The target was a bacterial DNA-binding protein with this sequence: MSRRNDPQQTYREFTAAVNMRPGELSKWLETEKSKHVGWRRRGDQSGETVGHRSGRRILDLLRRRRGDLSEDDYRHMRKVVGYVRRHMAQRPSGDVRDTRWRYSLMNWGHDPSKGPLPPPGGPSRKALQRHGAPPKERRGPGR

Its binding site was an arginine-rich surface of helices and neighbouring loops, interspersed with aromatic side chains. The starting binder was a 93-residue helical minibinder: MKHLKLSKKDRKEFRKFFRLEFKYYGDPPKKYTKKLIKASDAIIDEMEQESAEILSDYEEEFSELLDFKLSKKDKKIVKKVLKILKKMRKAAA

Here is the predicted structure of the unmutated complex.
Amino acid sequence: MSRRNDPQQTYREFTAAVNMRPGELSKWLETEKSKHVGWRRRGDQSGETVGHRSGRRILDLLRRRRGDLSEDDYRHMRKVVGYVRRHMAQRPSGDVRDTRWRYSLMNWGHDPSKGPLPPPGGPSRKALQRHGAPPKERRGPGR
Amino acid sequence: MKHLKLSKKDRKEFRKFFRLEFKYYGDPPKKYTKKLIKASDAIIDEMEQESAEILSDYEEEFSELLDFKLSKKDKKIVKKVLKILKKMRKAAA
């Protein structure tokens, strides 16, 4: 069958793609930048963009225990992975820090200015751009 | 299981769709460059190897763009891509 039907692989890809912690994502979704990026469906009177709604669904997935994940949950995780990968592949040129591209990805749980989450008990990682950012002082393990 | 190899024409339609997706979900690229073509082609290559179940998920996901107020041109792109995905899914079944 497809390599993407493996629940273990799906879960690993999802946790790699969603590099924002639940509290971090929750705070982001409260911001005006988060609410105003993207488009809403025609006739949707809530005013919520598709991306903002996706962020709330991702929070629900992050709060589920792995053993409680349904087949539909895994299907949605694959959707999130696909979205993040496609949009990361289309990165705009130049400085992306304050772009709708980055804000849209953050609604899907991915902040392109971050690396992987640090190991448990490690210090919080600061955003370090691949280009132009000066090296920081020594970091803990896992950089 | 059998995977449909996409023609150059069909691959161009997927590239158009990926740029269209940026228009409605994010921030479209300023230029369509070789870098963007290469990135799009890598994604298309992966889709060519997907199971019928995953391709069905792509059909559902990509059809969501039809829920926006699309121009005639944009709607045609989405419908063409959905037809291509349907053929890919049937071949992989």
């Amino acid at each position: 069958m497809s390599r993407r039907n493996d629940p273990q692989q799906t879960y690993r890809e999802f946790t790699a793609a969603v590099n924002m912690r639940p509290g971090e994502l929750s705070k982001w979704l409260e911001t005006e930048k988060s609410k105003h990026v993207g488009w809403r469906r025609r006739g949707d009177q809530s005013g919520e963009t598709v991306g903002h709604r996706s962020g709330r669904r991702i929070l629900d997935l992050l709060r589920r225990r792995r053993g409680d994940l349904s087949e539909d949950d895994y299907r949605h995780m694959r959707k999130v992975v696909g979205y993040v990968r496609r949009h990361m592949a289309q990165r705009p040129s130049g400085d992306v820090r304050d772009t709708r591209w980055r804000y849209s990805l953050m609604n899907w749980g991915h902040d392109p200015s971050k690396g992987p989450l640090p190991p448990p008990g490690g210090p919080s990682r600061k955003a370090l751009q691949r280009h132009g950012a000066p090296p920081k002082e020594r970091r803990g393990p896992g950089r | 299981m059998k995977h449909l190899k996409l023609s150059k024409k069909d691959r161009k339609e997927f590239r158009k769709f990926f740029r269209l997706e940026f228009k409605y979900y994010g921030d479209p690229p300023k230029k369509y460059t070789k870098k963007l073509i290469k990135a799009s082609d890598a994604i298309i290559d992966e889709m060519e190897q997907e199971s019928a179940e995953i391709l069905s998920d792509y059909e559902e996901e990509f059809s969501e763009l039809l829920d926006f107020k699309l121009s005639k041109k944009d709607k045609k792109i989405v419908k063409k891509v959905l037809k291509i995905l349907k053929k890919m899914r049937k071949a992989a079944a």

Nothing was measured in the laboratory; all structures and binding effects were computed.

The binder's first helix lay against target W39, Y83, R86 and H87, its second against target R85, R86, A89 and Q90, and its third reached target R41, R78 and K79. Each variant was made from, and compared with, the template, meaning the best design up to that point.

The first variant changed E to Y at position 53 and Y to D at position 58, both in the third helix. E53 had hydrogen-bonded to target N5 while sitting near the like-charged target E71, and Y58 had grazed target R86. The pair was expected to reduce affinity and was dropped. Y53 hydrogen-bonded to target E71 and D58 formed a salt bridge with target R4. Both contacts looked favourable, so they did not explain the result.

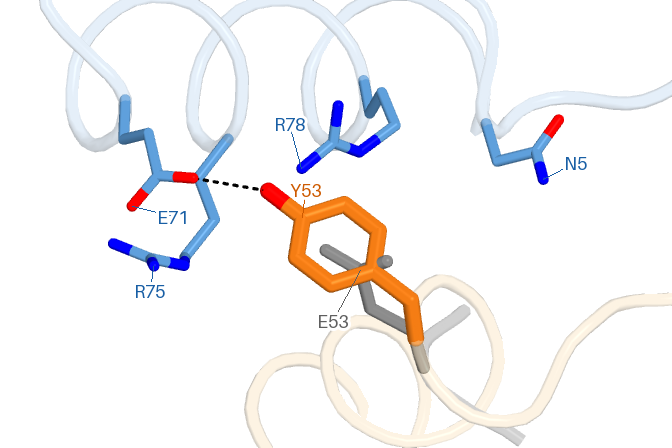
E to Y at position 53, with the old side chain gray, the new one orange, and target N5, E71, R75 and R78 blue. These views use one predicted model apiece and draw its polar contacts as dashes; the text goes by what most predictions agree on, which may be fewer bonds.

Next came A to V at position 39 in the second helix and I to V at position 54 in the third. The old residues had rested against target A89 and R78, respectively. Predicted affinity was about the same, and the template stayed. V39 still met target A89, V54 shifted to target R4 and N5, and binder E64 lost its salt bridge to target R41. These modest changes in hydrophobic size appeared to be tolerated.

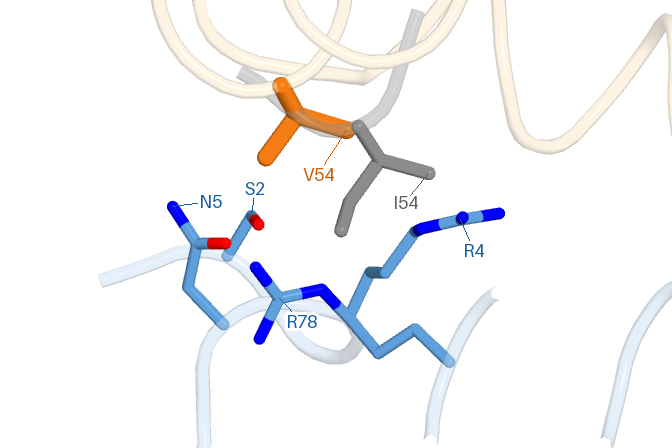
I to V at position 54, near target S2, R4, N5 and R78.

In the first helix, Y to L at position 24 replaced a residue that lay against target W39 and shared a backbone hydrogen bond with it. The modelled interface was essentially as good as before, and the edit was not kept. Leucine retained the contact with the tryptophan without the hydrogen bond, suggesting that a nonaromatic hydrophobic side chain was enough here.

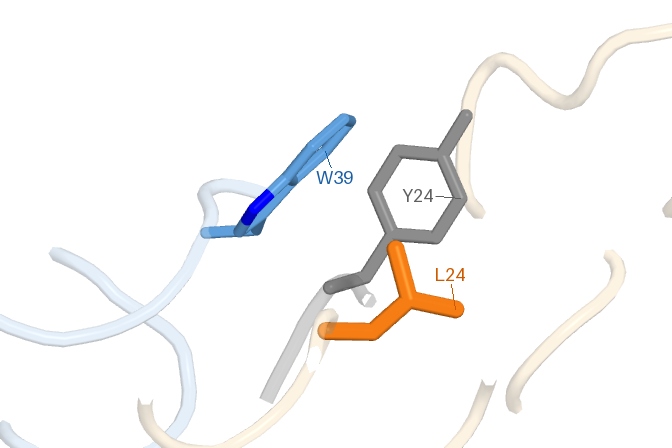
Y to L at position 24, beside target W39.

The edit Y to A at position 25 removed a first-helix ring that had pressed against target V50 and Y83, while its backbone hydrogen-bonded to target S104. This variant was expected to be a much stronger binder and became the template. Alanine only brushed its target neighbours, including V37, Y83 and H87, but binder F22 gained contact with target Y83, and binder E50 with target R3. The tyrosine had probably crowded this spot: a residue can make contacts and still keep its neighbours from settling.

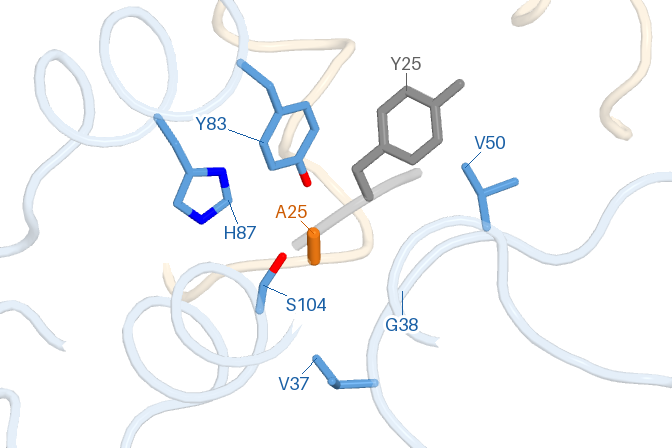
Y to A at position 25, among target V37, G38, V50, Y83, H87 and S104.

Three edits followed together: F to W at position 22, A to L at position 39 and E to Q at position 64. F22 had nestled among target Y83, R86, H87 and Q90, A39 had touched target A89, and E64 had formed salt bridges with target R41 and K79. The modelled interface deteriorated sharply, and the binder could no longer be placed reliably. An oversized ring or the lost charge could have been responsible, but the effects could not be separated.

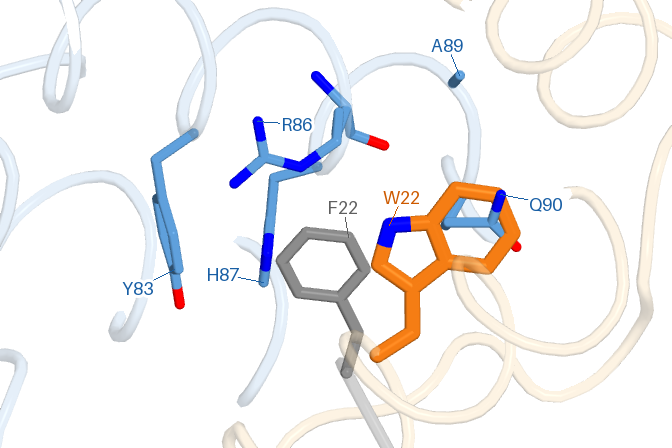
F to W at position 22, laid onto the template's pose, with target Y83, R86, H87, A89 and Q90.

Another variant combined R to N at position 19, in the first helix, with S to V at position 51, in a loop. R19 had only skimmed target Q90, and S51 target S2 and R3. A much weaker binder was expected. N19 had no stable partner, V51 grazed target R3, and binder F22 lost target Y83. These small shifts did not account well for so large an effect.

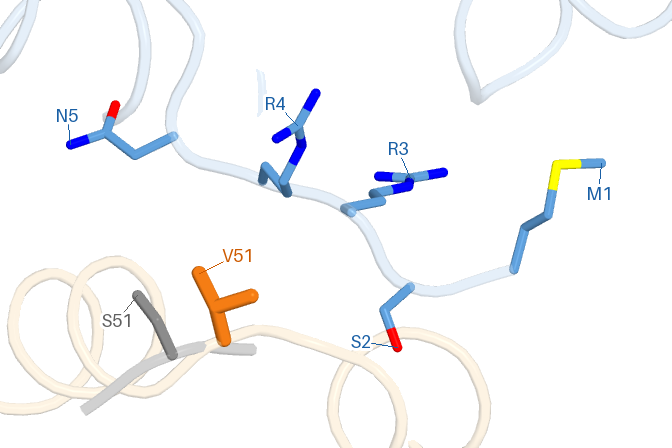
S to V at position 51, near target M1, S2, R3, R4 and N5.

The edits F to I at position 18 and E to M at position 21 altered two first-helix partners of target R86. F18 had lain against it, while E21 had made a salt bridge to it and a backbone hydrogen bond to target W39. Together they were expected to reduce affinity greatly, and no dependable binding arrangement emerged. Arginine pairs well with both aromatic rings and carboxylates, so removing both plausibly undid an anchor.

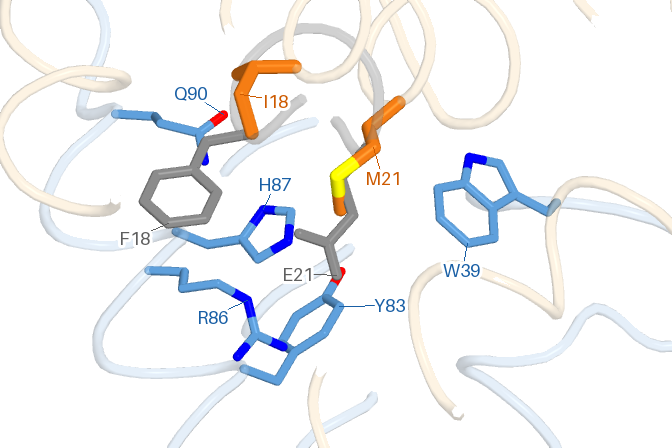
F to I at position 18 and E to M at position 21, with target W39, Y83, R86, H87 and Q90.

Two isoleucines were then exchanged, I to Q at position 43 and I to R at position 54. I43, in the second helix, had covered target R85 and R86, and I54 had lightly touched target R3, R4 and R78. The modelled interface deteriorated markedly. Q43 kept only target R86, R54 lay against target N5 and R78, and binder F22 lost target Y83 and R86. Reduced hydrophobic cover and repulsion between arginines were both plausible causes.

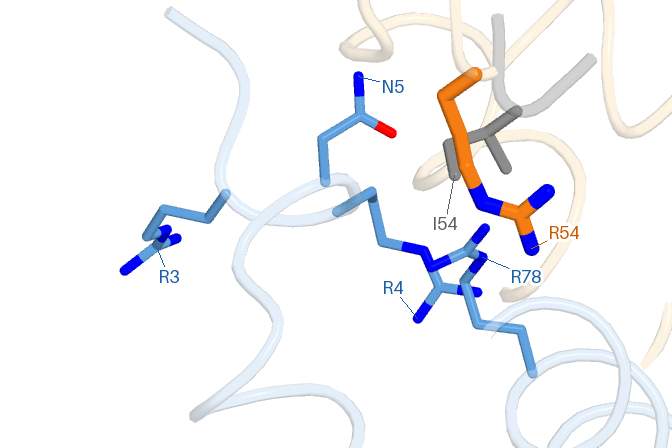
I to R at position 54, near target R3, R4, N5 and R78.

The next variant carried F to A at position 18, E to Q at position 53 and F to Y at position 68. F18 had contacted target R86, E53 had no steady partner in this template, and the loop residue F68 had lain against target W39, R40, R41 and V50. It was expected to be a far weaker binder. A18 merely grazed target Q90, Q53 brushed target N5, and Y68 kept all but target R40. Losing the ring against target R86 was a likely cause, though not an isolated one.

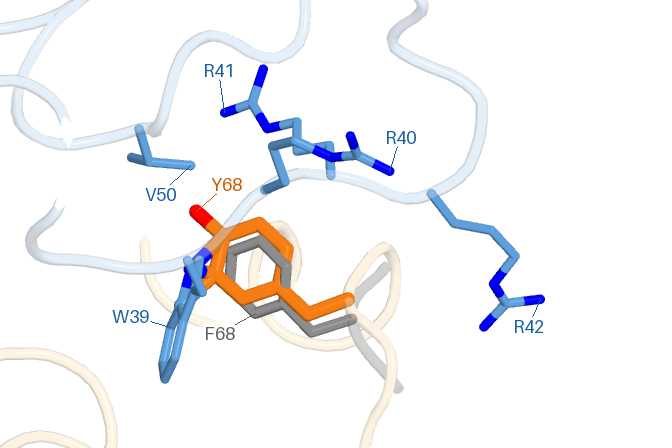
F to Y at position 68, with target W39, R40, R41, R42 and V50.

On its own, F to D at position 18 put a carboxylate in place of the ring beside target R86. This was expected to reduce affinity severely, and the binder's position became uncertain. A negative charge near arginine was apparently no substitute for phenylalanine's broad, flat surface, consistent with the variants carrying isoleucine or alanine there.

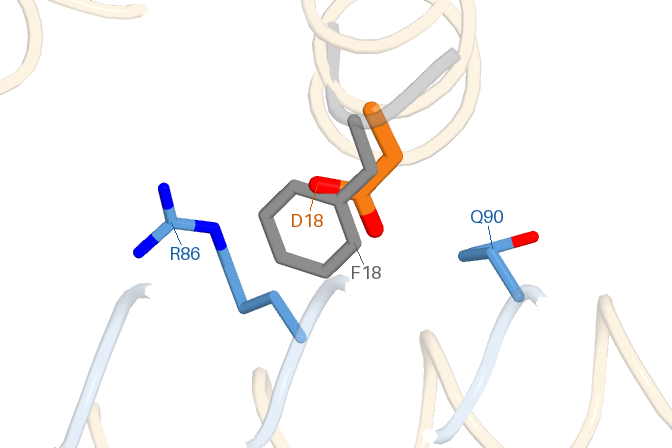
F to D at position 18, near target R86 and Q90.

The edit A to T at position 25 was paired with E to T at position 53. A25 had made only glancing contacts around target Y83 and H87, and E53 no lasting ones. The modelled interface deteriorated. The backbone of T25 hydrogen-bonded to target S104, T53 found no partner, and binder F22 traded target Y83 and R86 for W101. Even a branched threonine may have been too bulky at position 25, although the lost charge at 53 could also have mattered.

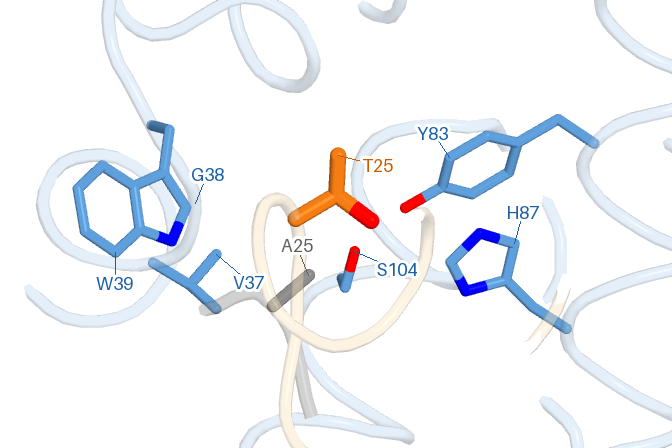
A to T at position 25, among target V37, G38, W39, Y83, H87 and S104.

Then came L to Q at position 36 and F to V at position 68. L36, in the second helix, had just reached target A89 and R91, while F68 had spread over target W39, R40, R41 and V50. The combination was expected to enhance affinity, and both edits entered the template. Q36 hydrogen-bonded to the backbone of target Q90 and R91, V68 kept only target W39, and the backbones of binder L66 and D67 gained hydrogen bonds to target R42. The amide may have suited exposed backbone better than leucine, and valine may have let the nearby chain approach.

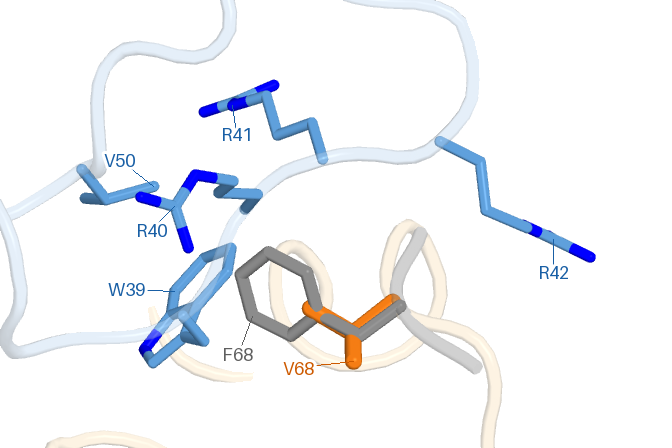
F to V at position 68, with target W39, R40, R41, R42 and V50.

In the second helix, S to W at position 40 replaced a small hydrogen-bonding partner of target Q90. The result was expected to be a weaker binder. W40 leaned on target Q90 and hydrogen-bonded to the backbone of target R86, but binder Y32 and Q36 both lost their hydrogen bonds to Q90. The large indole probably disturbed the polar network around that glutamine.

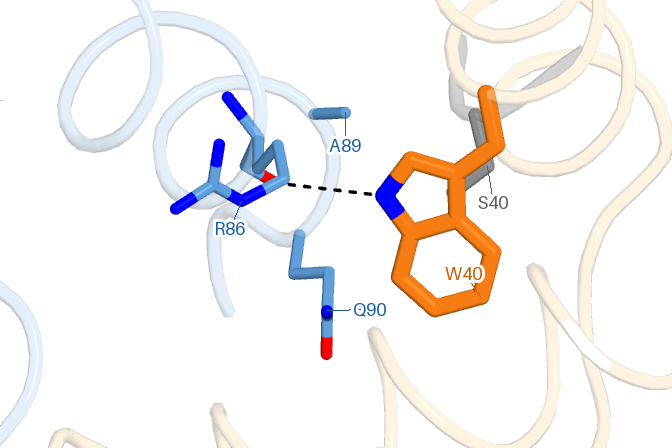
S to W at position 40, near target R86, A89 and Q90.

The single edit I to E at position 43 introduced an acid where isoleucine had lain across target R85 and R86. It was expected to reduce affinity. E43 touched only R85 and formed no salt bridge, and binder S40 lost its hydrogen bond to target Q90. Arginine has a hydrocarbon stem as well as a charged tip, and this position seemed better suited to covering the stems.

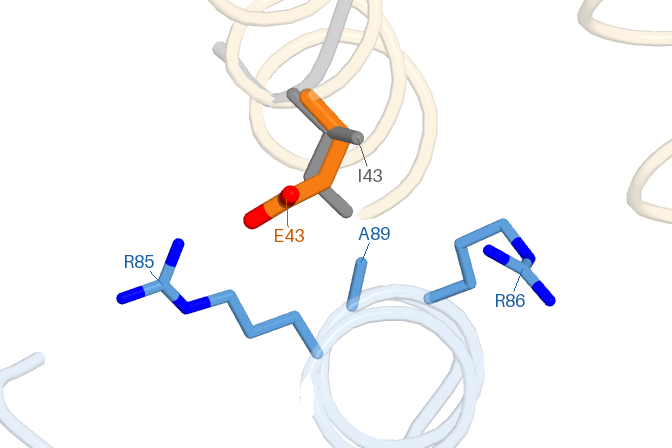
I to E at position 43, near target R85, R86 and A89.

Two acids were replaced through E to M at position 21 and D to G at position 67. E21 had formed a salt bridge with target R86, and D67, at the end of the third helix, had paired with target R41 and hydrogen-bonded to target R42. The modelled interface deteriorated greatly. M21 still touched R86 and G67 kept a backbone hydrogen bond with R42, but both salt bridges were gone. Lost charge pairing was the likely reason, perhaps compounded by glycine's flexibility.

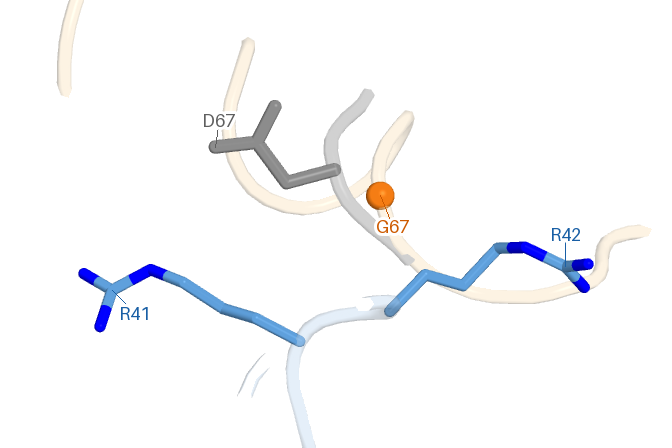
D to G at position 67, beside target R41 and R42.

With A to K at position 39, a long, charged side chain replaced the methyl group touching target A89. Little change in affinity was expected, and the template stood. Lysine kept the same contact, as valine had, suggesting that this position had room to spare.

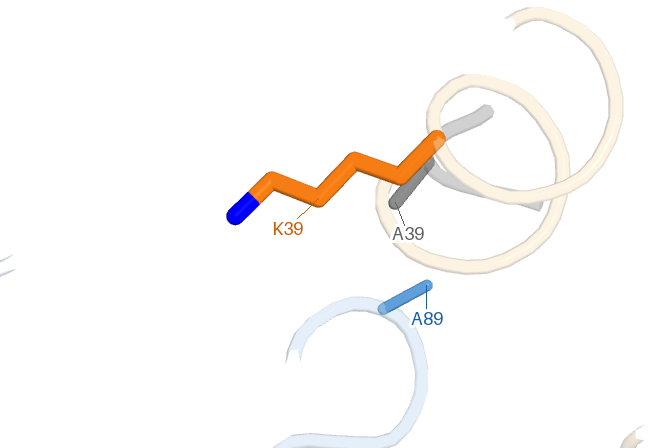
A to K at position 39, beside target A89.

Another variant joined F to V at position 22, Y to L at position 24 and S to L at position 40. F22 had contacted target H87, Q90 and W101, Y24 had lain against target W39, and S40 had hydrogen-bonded to target Q90. The modelled interface improved, and this became the template. V22 retained target H87 and Q90, L24 kept target W39, and L40 covered target A89 and Q90. Binder F18 and P29 gained contacts with Q90, and binder D27 a hydrogen bond to the backbone of W101, although binder Q36 let go of Q90. Since L24 alone had been neutral earlier, repacking at 22 and 40 was a reasonable but unproven explanation.

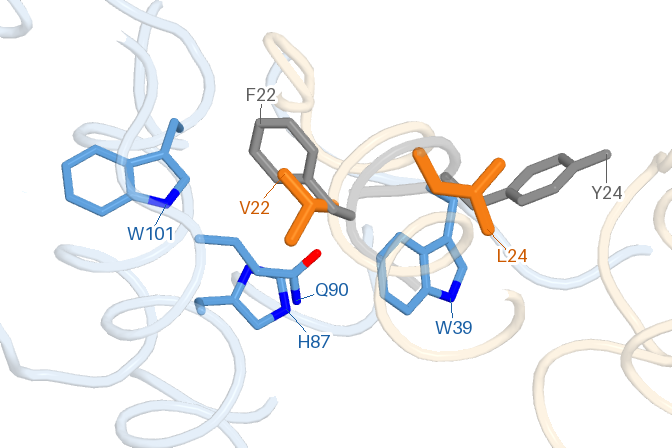
F to V at position 22 and Y to L at position 24, with target W39, H87, Q90 and W101.

In the loop after the first helix, G to A at position 26 accompanied D to A at position 27. G26 had brushed target R100 and W101, and D27 had hydrogen-bonded to their backbone. Predicted affinity hardly moved, and neither edit was kept. A26 sat against both target residues, whereas A27 only grazed target P92, so new packing may have offset the lost hydrogen bonds.

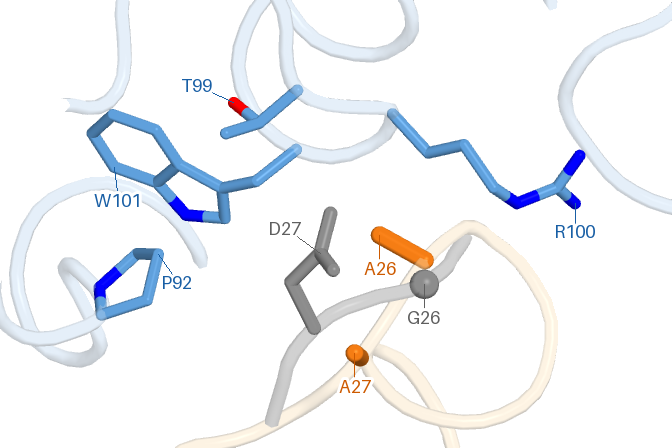
G to A at position 26 and D to A at position 27, with target P92, T99, R100 and W101.

The edit A to W at position 25 was combined with I to D at position 43. A25 had lightly touched the target around W39, Y83 and H87, and I43 had covered target R85 and R86. This variant was expected to be a weaker binder. W25 pressed against target G38, W39, Y83 and H87, D43 scarcely reached the two arginines, and binder D27 lost its hydrogen bond to target W101. Crowding at 25 and lost hydrophobic cover at 43 both fitted earlier variants, but their shares were unknown.

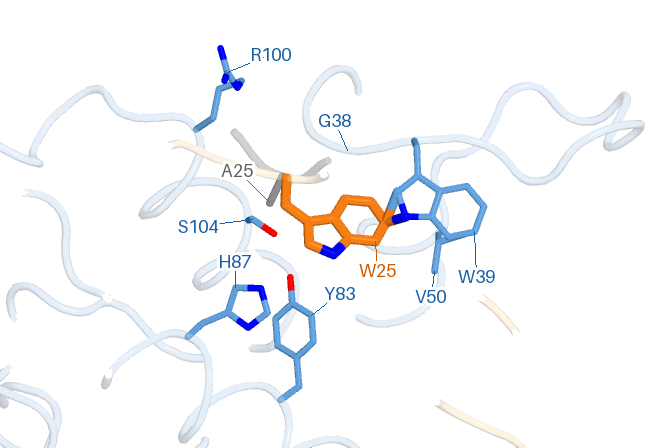
A to W at position 25, among target G38, W39, V50, Y83, H87, R100 and S104.

The best design overall therefore differed from the start in carrying V22, L24, A25, Q36, L40 and V68. Its interface was confidently modelled, and it was expected to be a much stronger binder than the starting design. Its sequence was: MKHLKLSKKDRKEFRKFFRLEVKLAGDPPKKYTKKQIKALDAIIDEMEQESAEILSDYEEEFSELLDVKLSKKDKKIVKKVLKILKKMRKAAA

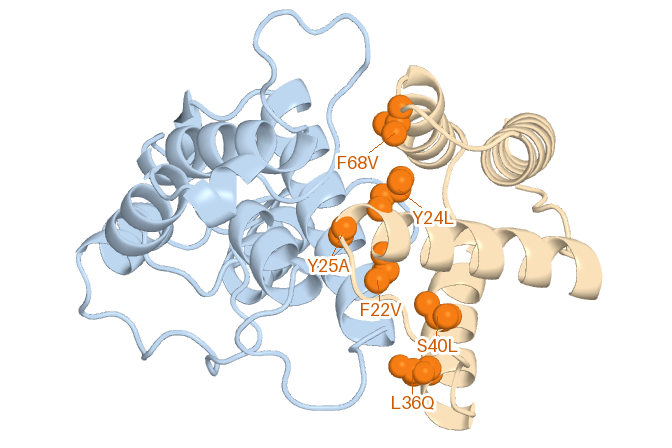
The whole final complex, with the target pale blue, the binder pale orange and side chains that differ from the start as orange spheres.

The predictions favoured a binder that surrounded target R86 with mixed chemistry: an aromatic ring at position 18, a hydrophobic side chain at 43 and an acid at 21, supported by the unedited E61 and F62. Further binder acids at 46, 57 and 64 paired with the target's arginines and K79, and keeping D67 looked prudent, although none of these was tested alone. Position 25 was best kept small, with alanine giving the only large predicted gain from a single edit.

The favoured combinations also placed moderate aliphatic side chains at binder positions 22 and 40, around target Q90, and at 24 and 68, against target W39, with glutamine at 36 reaching the target's backbone. Position 39 appeared tolerant. The predictions argued against bulk at 25, tryptophan at 40 and, less certainly, tryptophan at 22 or arginine at 54. They also argued against trading the hydrophobic residues at 18 and 43 for acids, however positive the facing surface looked.